# Nanobody substitutions against ferrous iron transport protein A

The target is ferrous iron transport protein A from an unclassified Hymenobacter: MRRPTQRLLAELEVGERGTLAAVKDTSAPFLQYLDKVGLPLGATLNVLGRIEFDNSLEVCIDDERTVLLSAEVGRNLFTTEV

The starting nanobody, numbered sequentially along its chain, is: QVQLVESGGGLVQPGGSLRLSCVASGFAIRYYQTNWFRQAPGKEREFVAGVLARTGITYYADSVKGRFTVSRDDAKNTVYLQMNSLKPEDTGVYYCKRPDRRLRGDLWGQGTQVTVSS

The site spans the target's strand residues Gly15, Glu16, Leu48 to Ile51, Glu58, Thr66 and Leu68, plus loop residues Glu13, Val14, Glu52 and Phe53. All structures and binding outcomes here are computed by a model, not measured. Every substitution is in the nanobody and is made on the current lead, initially the starting design.

## 1. A53S and D100P

Ala53 in CDR2 hydrogen-bonds through its backbone to target Glu58, while Asp100 in CDR3 has no steady contact. This pair presumably makes the binder inferior to the current lead. The model cannot place it confidently, so contacts offer no explanation.

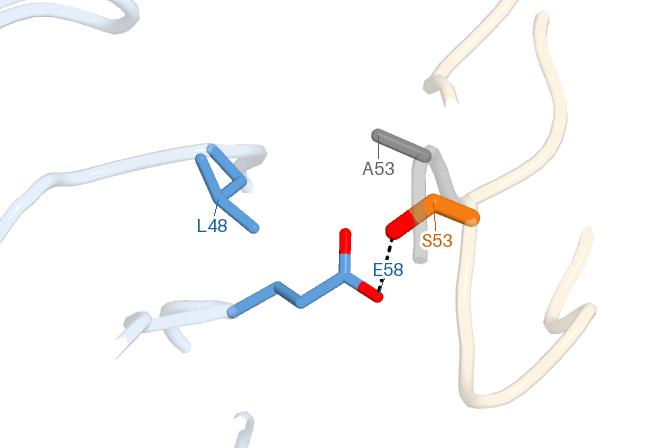
A53S near target Leu48 and Glu58, with the old side chain gray, the new one orange and target residues blue. Each close-up shows one of several predicted models, with close polar atoms joined by dashes; the text counts only contacts that most of the models share.

## 2. R54N and I57L

In CDR2, Arg54 rests against target Leu48 and Thr66 and makes a backbone hydrogen bond to Glu58. Ile57 grazes target Leu68. Applied to the current lead, these substitutions are predicted to disfavor binding. No reliable pose emerges; asparagine may be too short to replace arginine's packing.

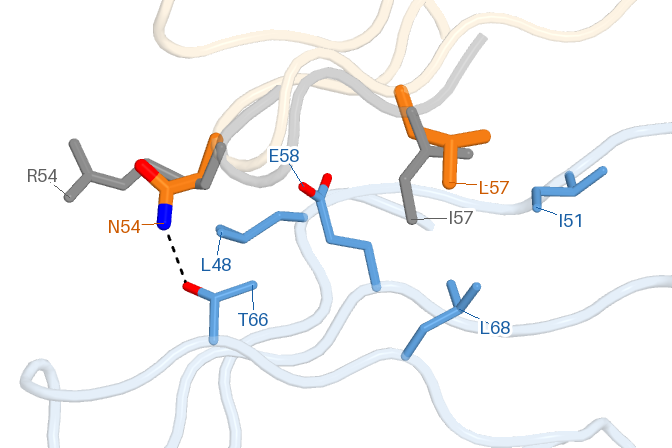
R54N and I57L near target Leu48, Glu58, Thr66 and Leu68.

## 3. A53S and G56R

Ala53 offers target Glu58 only a backbone hydrogen bond, and Gly56 just brushes that residue. What follows from changing both is a predicted enhancement, and this becomes the current lead. Ser53 adds a side-chain hydrogen bond to Glu58, while Arg56 hardly touches it. A hydroxyl suits a carboxylate, but A53S was also in mutant 1, so its partner substitution seems to matter.

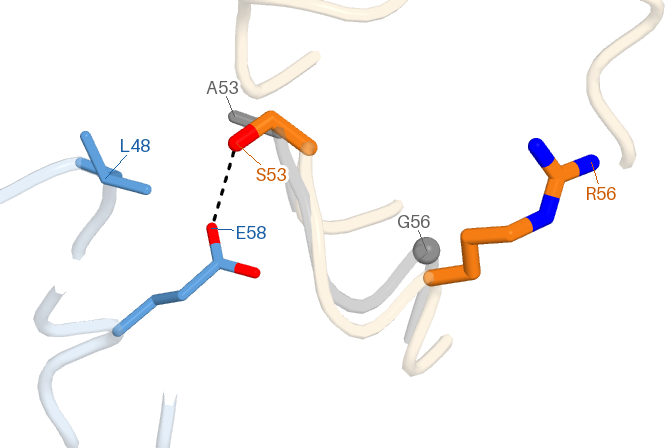
A53S and G56R near target Leu48 and Glu58.

## 4. Q33S and S53N

Gln33 in CDR1 lies against target Gly49 and hydrogen-bonds to the Arg50 backbone. Ser53 holds target Glu58 through backbone and side chain. Predicted binding trails the current lead's by a wide margin, with no dependable pose. Serine may not reach the target backbone from position 33, and asparagine may fit poorly beside Glu58.

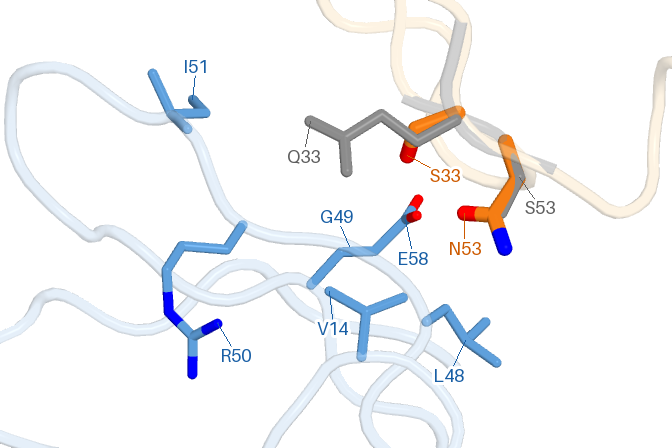
Q33S and S53N overlaid on the earlier pose, near target Gly49, Arg50 and Glu58.

## 5. D100P and R101V

Asp100 has no lasting contact, whereas Arg101 packs against target Gly15 and Glu16 and forms a salt bridge with the latter. Honestly, this mutant looks like an improvement in the prediction, and it becomes the current lead.

Val101 now sits against target Val14, which Pro100 grazes. The binder's Arg102 takes over the Gly15 and Glu16 packing and adds a backbone-to-backbone hydrogen bond with Val14. Binder Gln33 and Pro99 lose their packing on target Gly49 and Val14, respectively. CDR3 seems to settle into a better arrangement, although neither substitution can be credited alone.

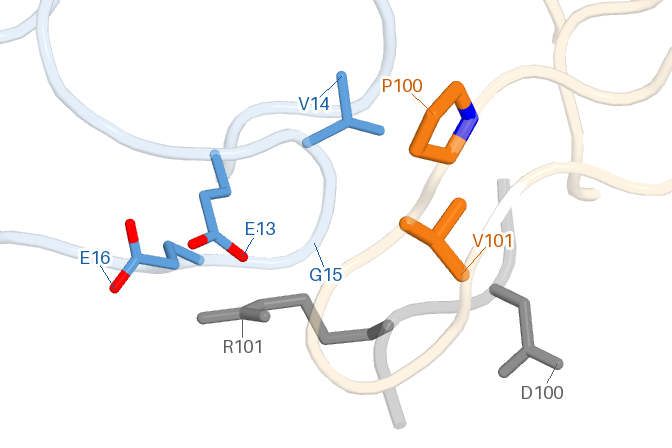
D100P and R101V near target Val14, Gly15 and Glu16.

## 6. R54D and I57V

Arg54 lies across target Leu48 and Thr66, and Ile57 now packs against target Leu68. Shortening both presumably makes the binder far inferior to the current lead. Its placement is uncertain. Both changes remove nonpolar surface, and aspartate also brings a negative charge near target Glu58.

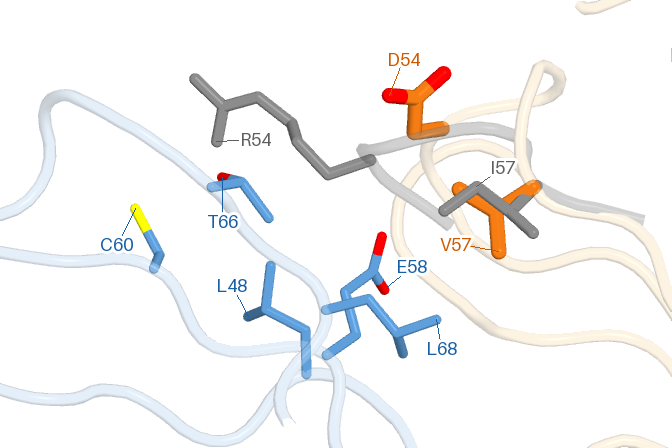
R54D and I57V overlaid on the earlier pose, near target Leu48, Glu58, Thr66 and Leu68.

## 7. L52I and R54Y

Leu52 in CDR2 nestles against target Ile51 and Glu58, with Arg54 covering target Leu48 and Thr66. These substitutions strongly disfavor binding in the model, which finds no convincing pose. Isoleucine's earlier branch or tyrosine's rigid ring could disturb the loop's fit.

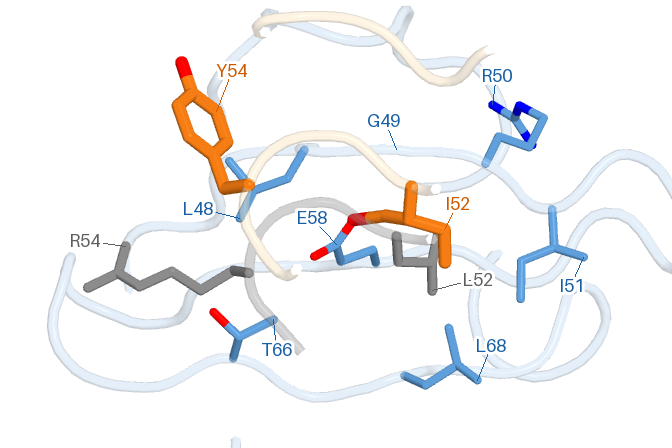
L52I and R54Y near target Leu48, Ile51, Glu58 and Thr66.

## 8. Y31D and R54K

Tyr31 in CDR1 has no steady contact, and Arg54 meets target Leu48, Thr66 and Glu58. The predicted effect on binding is enhancement, so both substitutions enter the current lead. Lys54, also long and positive, keeps arginine's packing and backbone hydrogen bond, while Asp31 stays off the target. These unchanged contacts do not explain the gain.

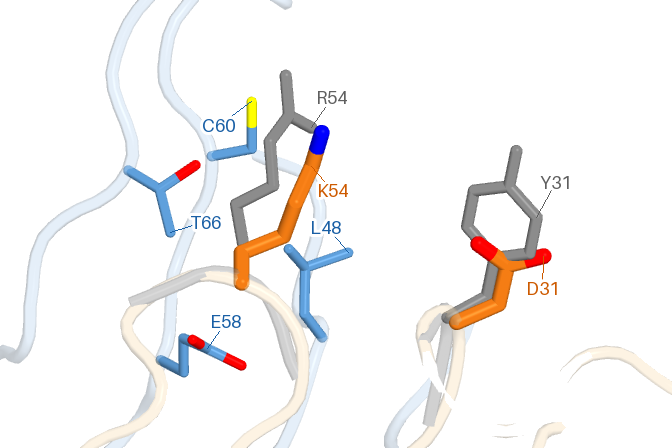
Y31D and R54K near target Leu48, Glu58 and Thr66.

## 9. Q33Y and L52V

Gln33 hydrogen-bonds to the target's Arg50 backbone, and Leu52 contacts target Ile51 and Glu58. Modelled binding falls far behind the current lead's, and the pose is unresolved. Tyrosine probably cannot reproduce the amide's bond, and valine may fall short of Ile51.

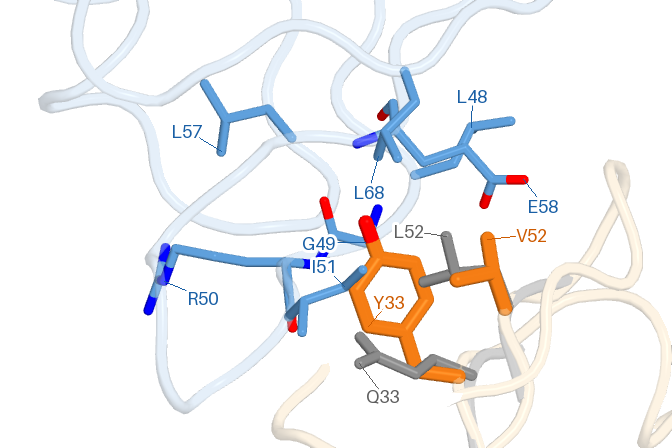
Q33Y and L52V overlaid on the earlier pose, near target Arg50, Ile51 and Glu58.

## 10. S53F and T55A

Ser53 and Thr55 each hydrogen-bond to target Glu58 through backbone and side chain, and Thr55 also packs against Glu58 and Thr66. Honestly, the prediction looks like a big step backward. No trustworthy pose remains, plausibly because the carboxylate loses both hydroxyl partners at once.

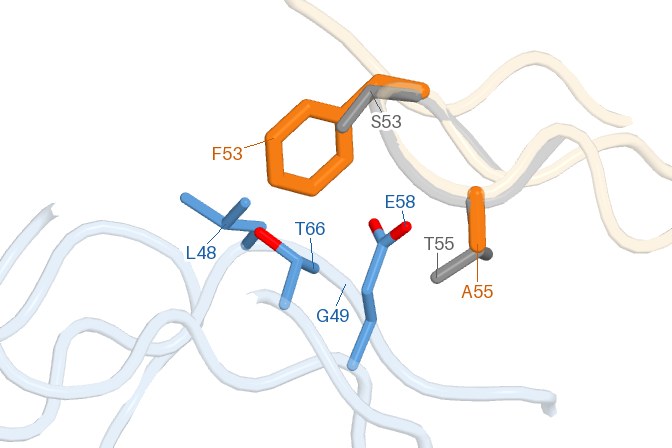
S53F and T55A overlaid on the earlier pose, near target Glu58 and Thr66.

## 11. T55R and Y59W

Thr55 supplies a hydroxyl to target Glu58, while Tyr59 in CDR2 leans on target Ile51 and Phe53. Enlarging both presumably leaves the binder much inferior to the current lead. The model settles on no clear pose. Arginine could pair with glutamate in principle, but its length or tryptophan's bulk may not fit.

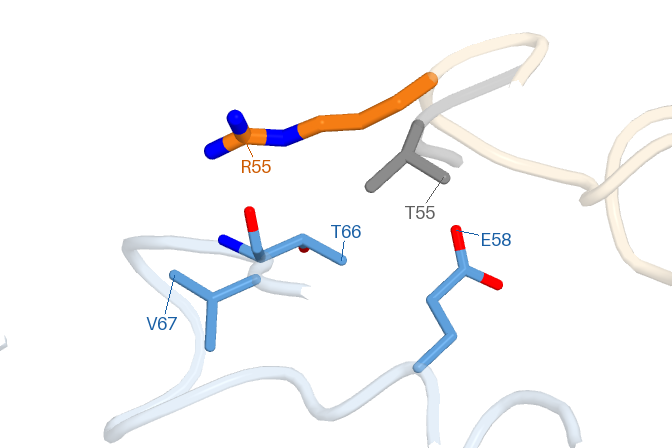
T55R overlaid on the earlier pose, near target Glu58, Thr66 and Val67.

## 12. T55V and P100N

Thr55 both bonds to and packs against target Glu58, and Pro100 skims target Val14. Applied to the current lead, this pair is expected to disfavor binding.

Val55, nearly threonine's shape, keeps the packing and backbone bond but loses the side-chain hydrogen bond. Asn100 grazes target Val14 and Gly15. Binder Arg102 loses its Val14 bond and Glu16 packing, and Ile57 leaves target Leu68. Those losses apparently outweigh new packing by binder Gln33, Phe47 and Pro99.

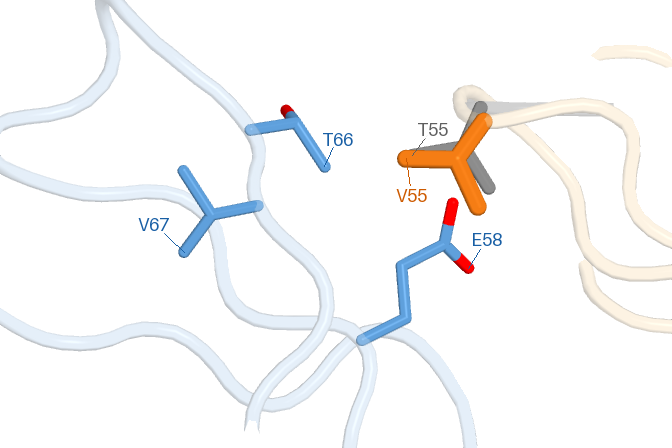
T55V near target Glu58, Thr66 and Val67.

## 13. L52G and I57V

Leu52 covers target Ile51 and Glu58, and Ile57 meets target Leu68. What follows from trimming both is severe predicted impairment, without a credible pose. Hydrophobic packing is probably lost, and glycine may also loosen CDR2.

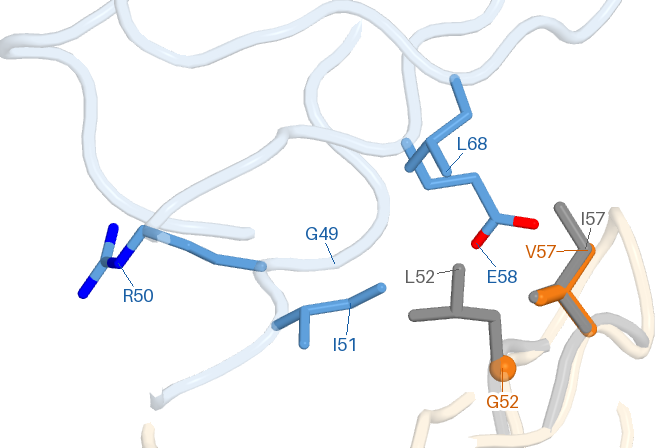
L52G and I57V overlaid on the earlier pose, near target Ile51, Glu58 and Leu68.

## 14. T55F and R102K

Thr55 hydrogen-bonds to target Glu58. Arg102 bonds to the target's Val14 backbone, packs against Gly15 and Glu16, and forms a salt bridge with Glu16. Computed binding trails the current lead's badly.

Phe55 extends its packing to target Val67 and Leu68 but lacks the hydroxyl, and binder Ile57 loses Leu68. Lys102 holds no steady contact despite its charge. Extra packing, including by binder Gln33, Phe47 and Lys54, seemingly cannot replace the polar interactions.

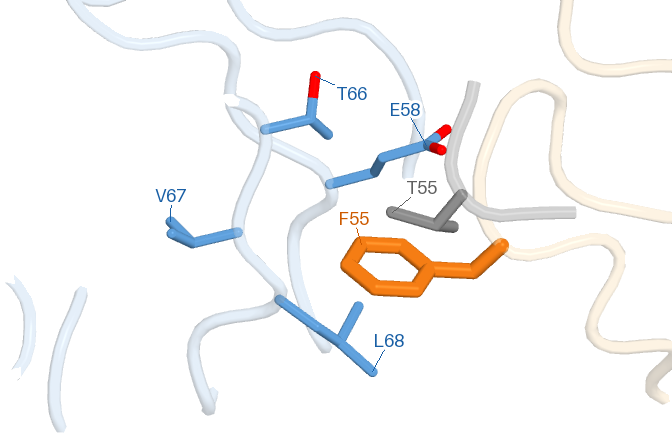
T55F near target Glu58, Thr66, Val67 and Leu68.

## 15. Y59F and P100E

Tyr59 rests on target Ile51 and Phe53, and Pro100 lightly touches target Val14. Honestly, this one looks like a step backward in the model.

Phe59 keeps the ring's contacts, and Glu100 brushes target Val14 and Gly15. Binder Phe47 gains packing on target Glu52, but Thr55 loses target Thr66 and Arg102 loses its Val14 bond. That bond also disappeared in mutant 12, suggesting that proline helps shape CDR3.

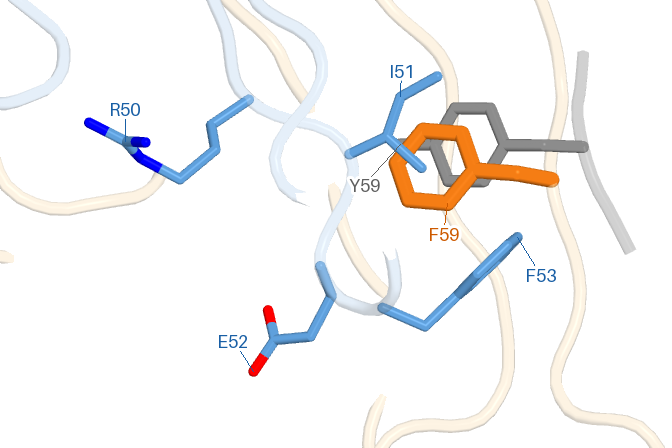
Y59F near target Ile51 and Phe53.

## 16. S53N and I57W

Ser53 hydrogen-bonds to target Glu58, and Ile57 sits against target Leu68. These substitutions presumably make the binder far inferior to the current lead. As in mutant 4, which shares S53N, no firm pose appears. Asparagine may be a poor replacement for the hydroxyl, though tryptophan could also crowd Leu68.

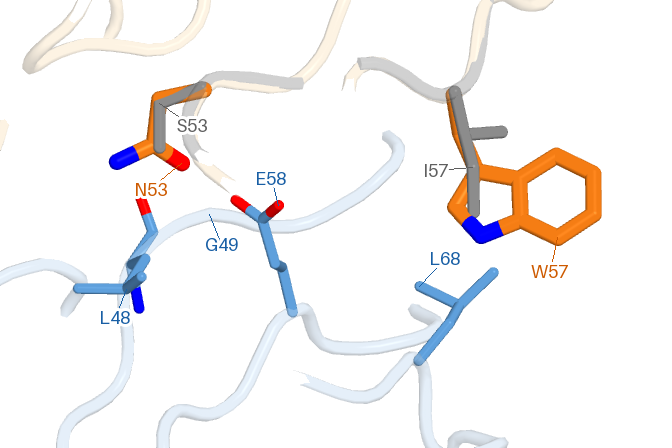
S53N and I57W overlaid on the earlier pose, near target Glu58 and Leu68.

## 17. K54A and Y59F

Lys54 stretches over target Leu48 and Thr66, and Tyr59 contacts target Ile51 and Phe53. Together, the changes are predicted to disfavor binding heavily, leaving the pose in doubt. Phe59 kept its contacts in mutant 15, so losing lysine's long, charged side chain is the likelier cause.

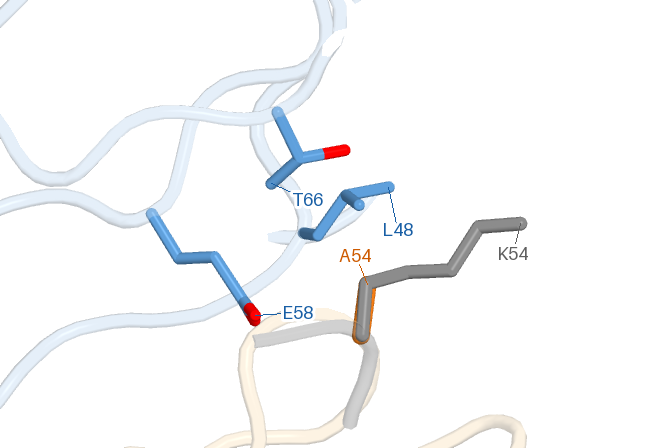
K54A near target Leu48, Glu58 and Thr66.

## 18. P100L and R102Y

Pro100 grazes target Val14, while Arg102 engages target Val14, Gly15 and Glu16. The modelled result is a large impairment, with no secure pose. Tyrosine cannot form the salt bridge, and leucine removes proline's backbone constraint, so either could unsettle CDR3.

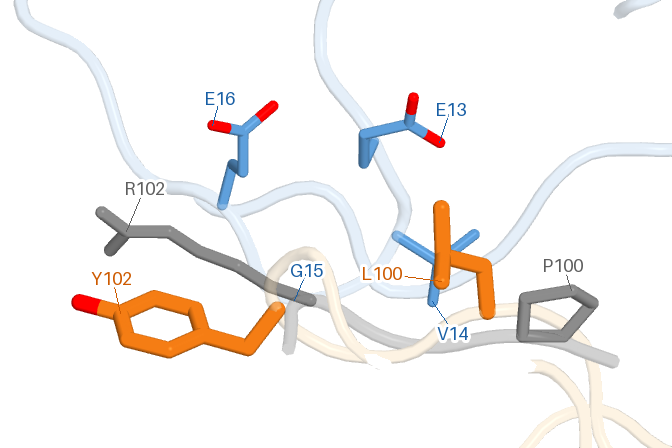
P100L and R102Y near target Val14, Gly15 and Glu16.

## The best design and what the target wants

Mutant 8 is the best overall, carrying Y31D, A53S, R54K, G56R, D100P and R101V. Its predicted binding is far better than the starting design's, with moderate confidence in the interface.

Its sequence is: QVQLVESGGGLVQPGGSLRLSCVASGFAIRDYQTNWFRQAPGKEREFVAGVLSKTRITYYADSVKGRFTVSRDDAKNTVYLQMNSLKPEDTGVYYCKRPPVRLRGDLWGQGTQVTVSS

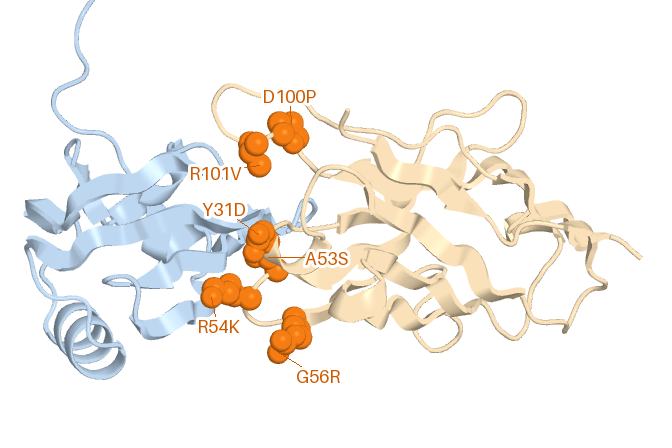
The final complex, with the target pale blue, the binder pale orange and side chains that differ from the start as orange spheres.

Because the substitutions came in pairs, single-position preferences are inferences. The predictions favor a CDR2 that surrounds target Glu58 with backbone hydrogen bonds from positions 53 to 55 and small hydroxyl side chains at 53 and 55. Position 54 suits a long, positive residue lying over target Leu48 and Thr66.

Around that core, they favor nonpolar packing by binder Leu52 on target Ile51, Ile57 on Leu68, Tyr59 on Ile51 and Phe53, and framework Phe47 on Phe53. Binder Gln33 supplies an amide to the target's Arg50 backbone. In CDR3, Pro100 and Val101 appear to position Arg102 for the target's Val14 backbone and Glu16 carboxylate.

The predictions argue against removing the hydroxyls, putting short, acidic or aromatic residues at 54, reshaping Leu52 or Ile57, and replacing Gln33, Pro100 or Arg102, even when lysine preserves the last one's charge.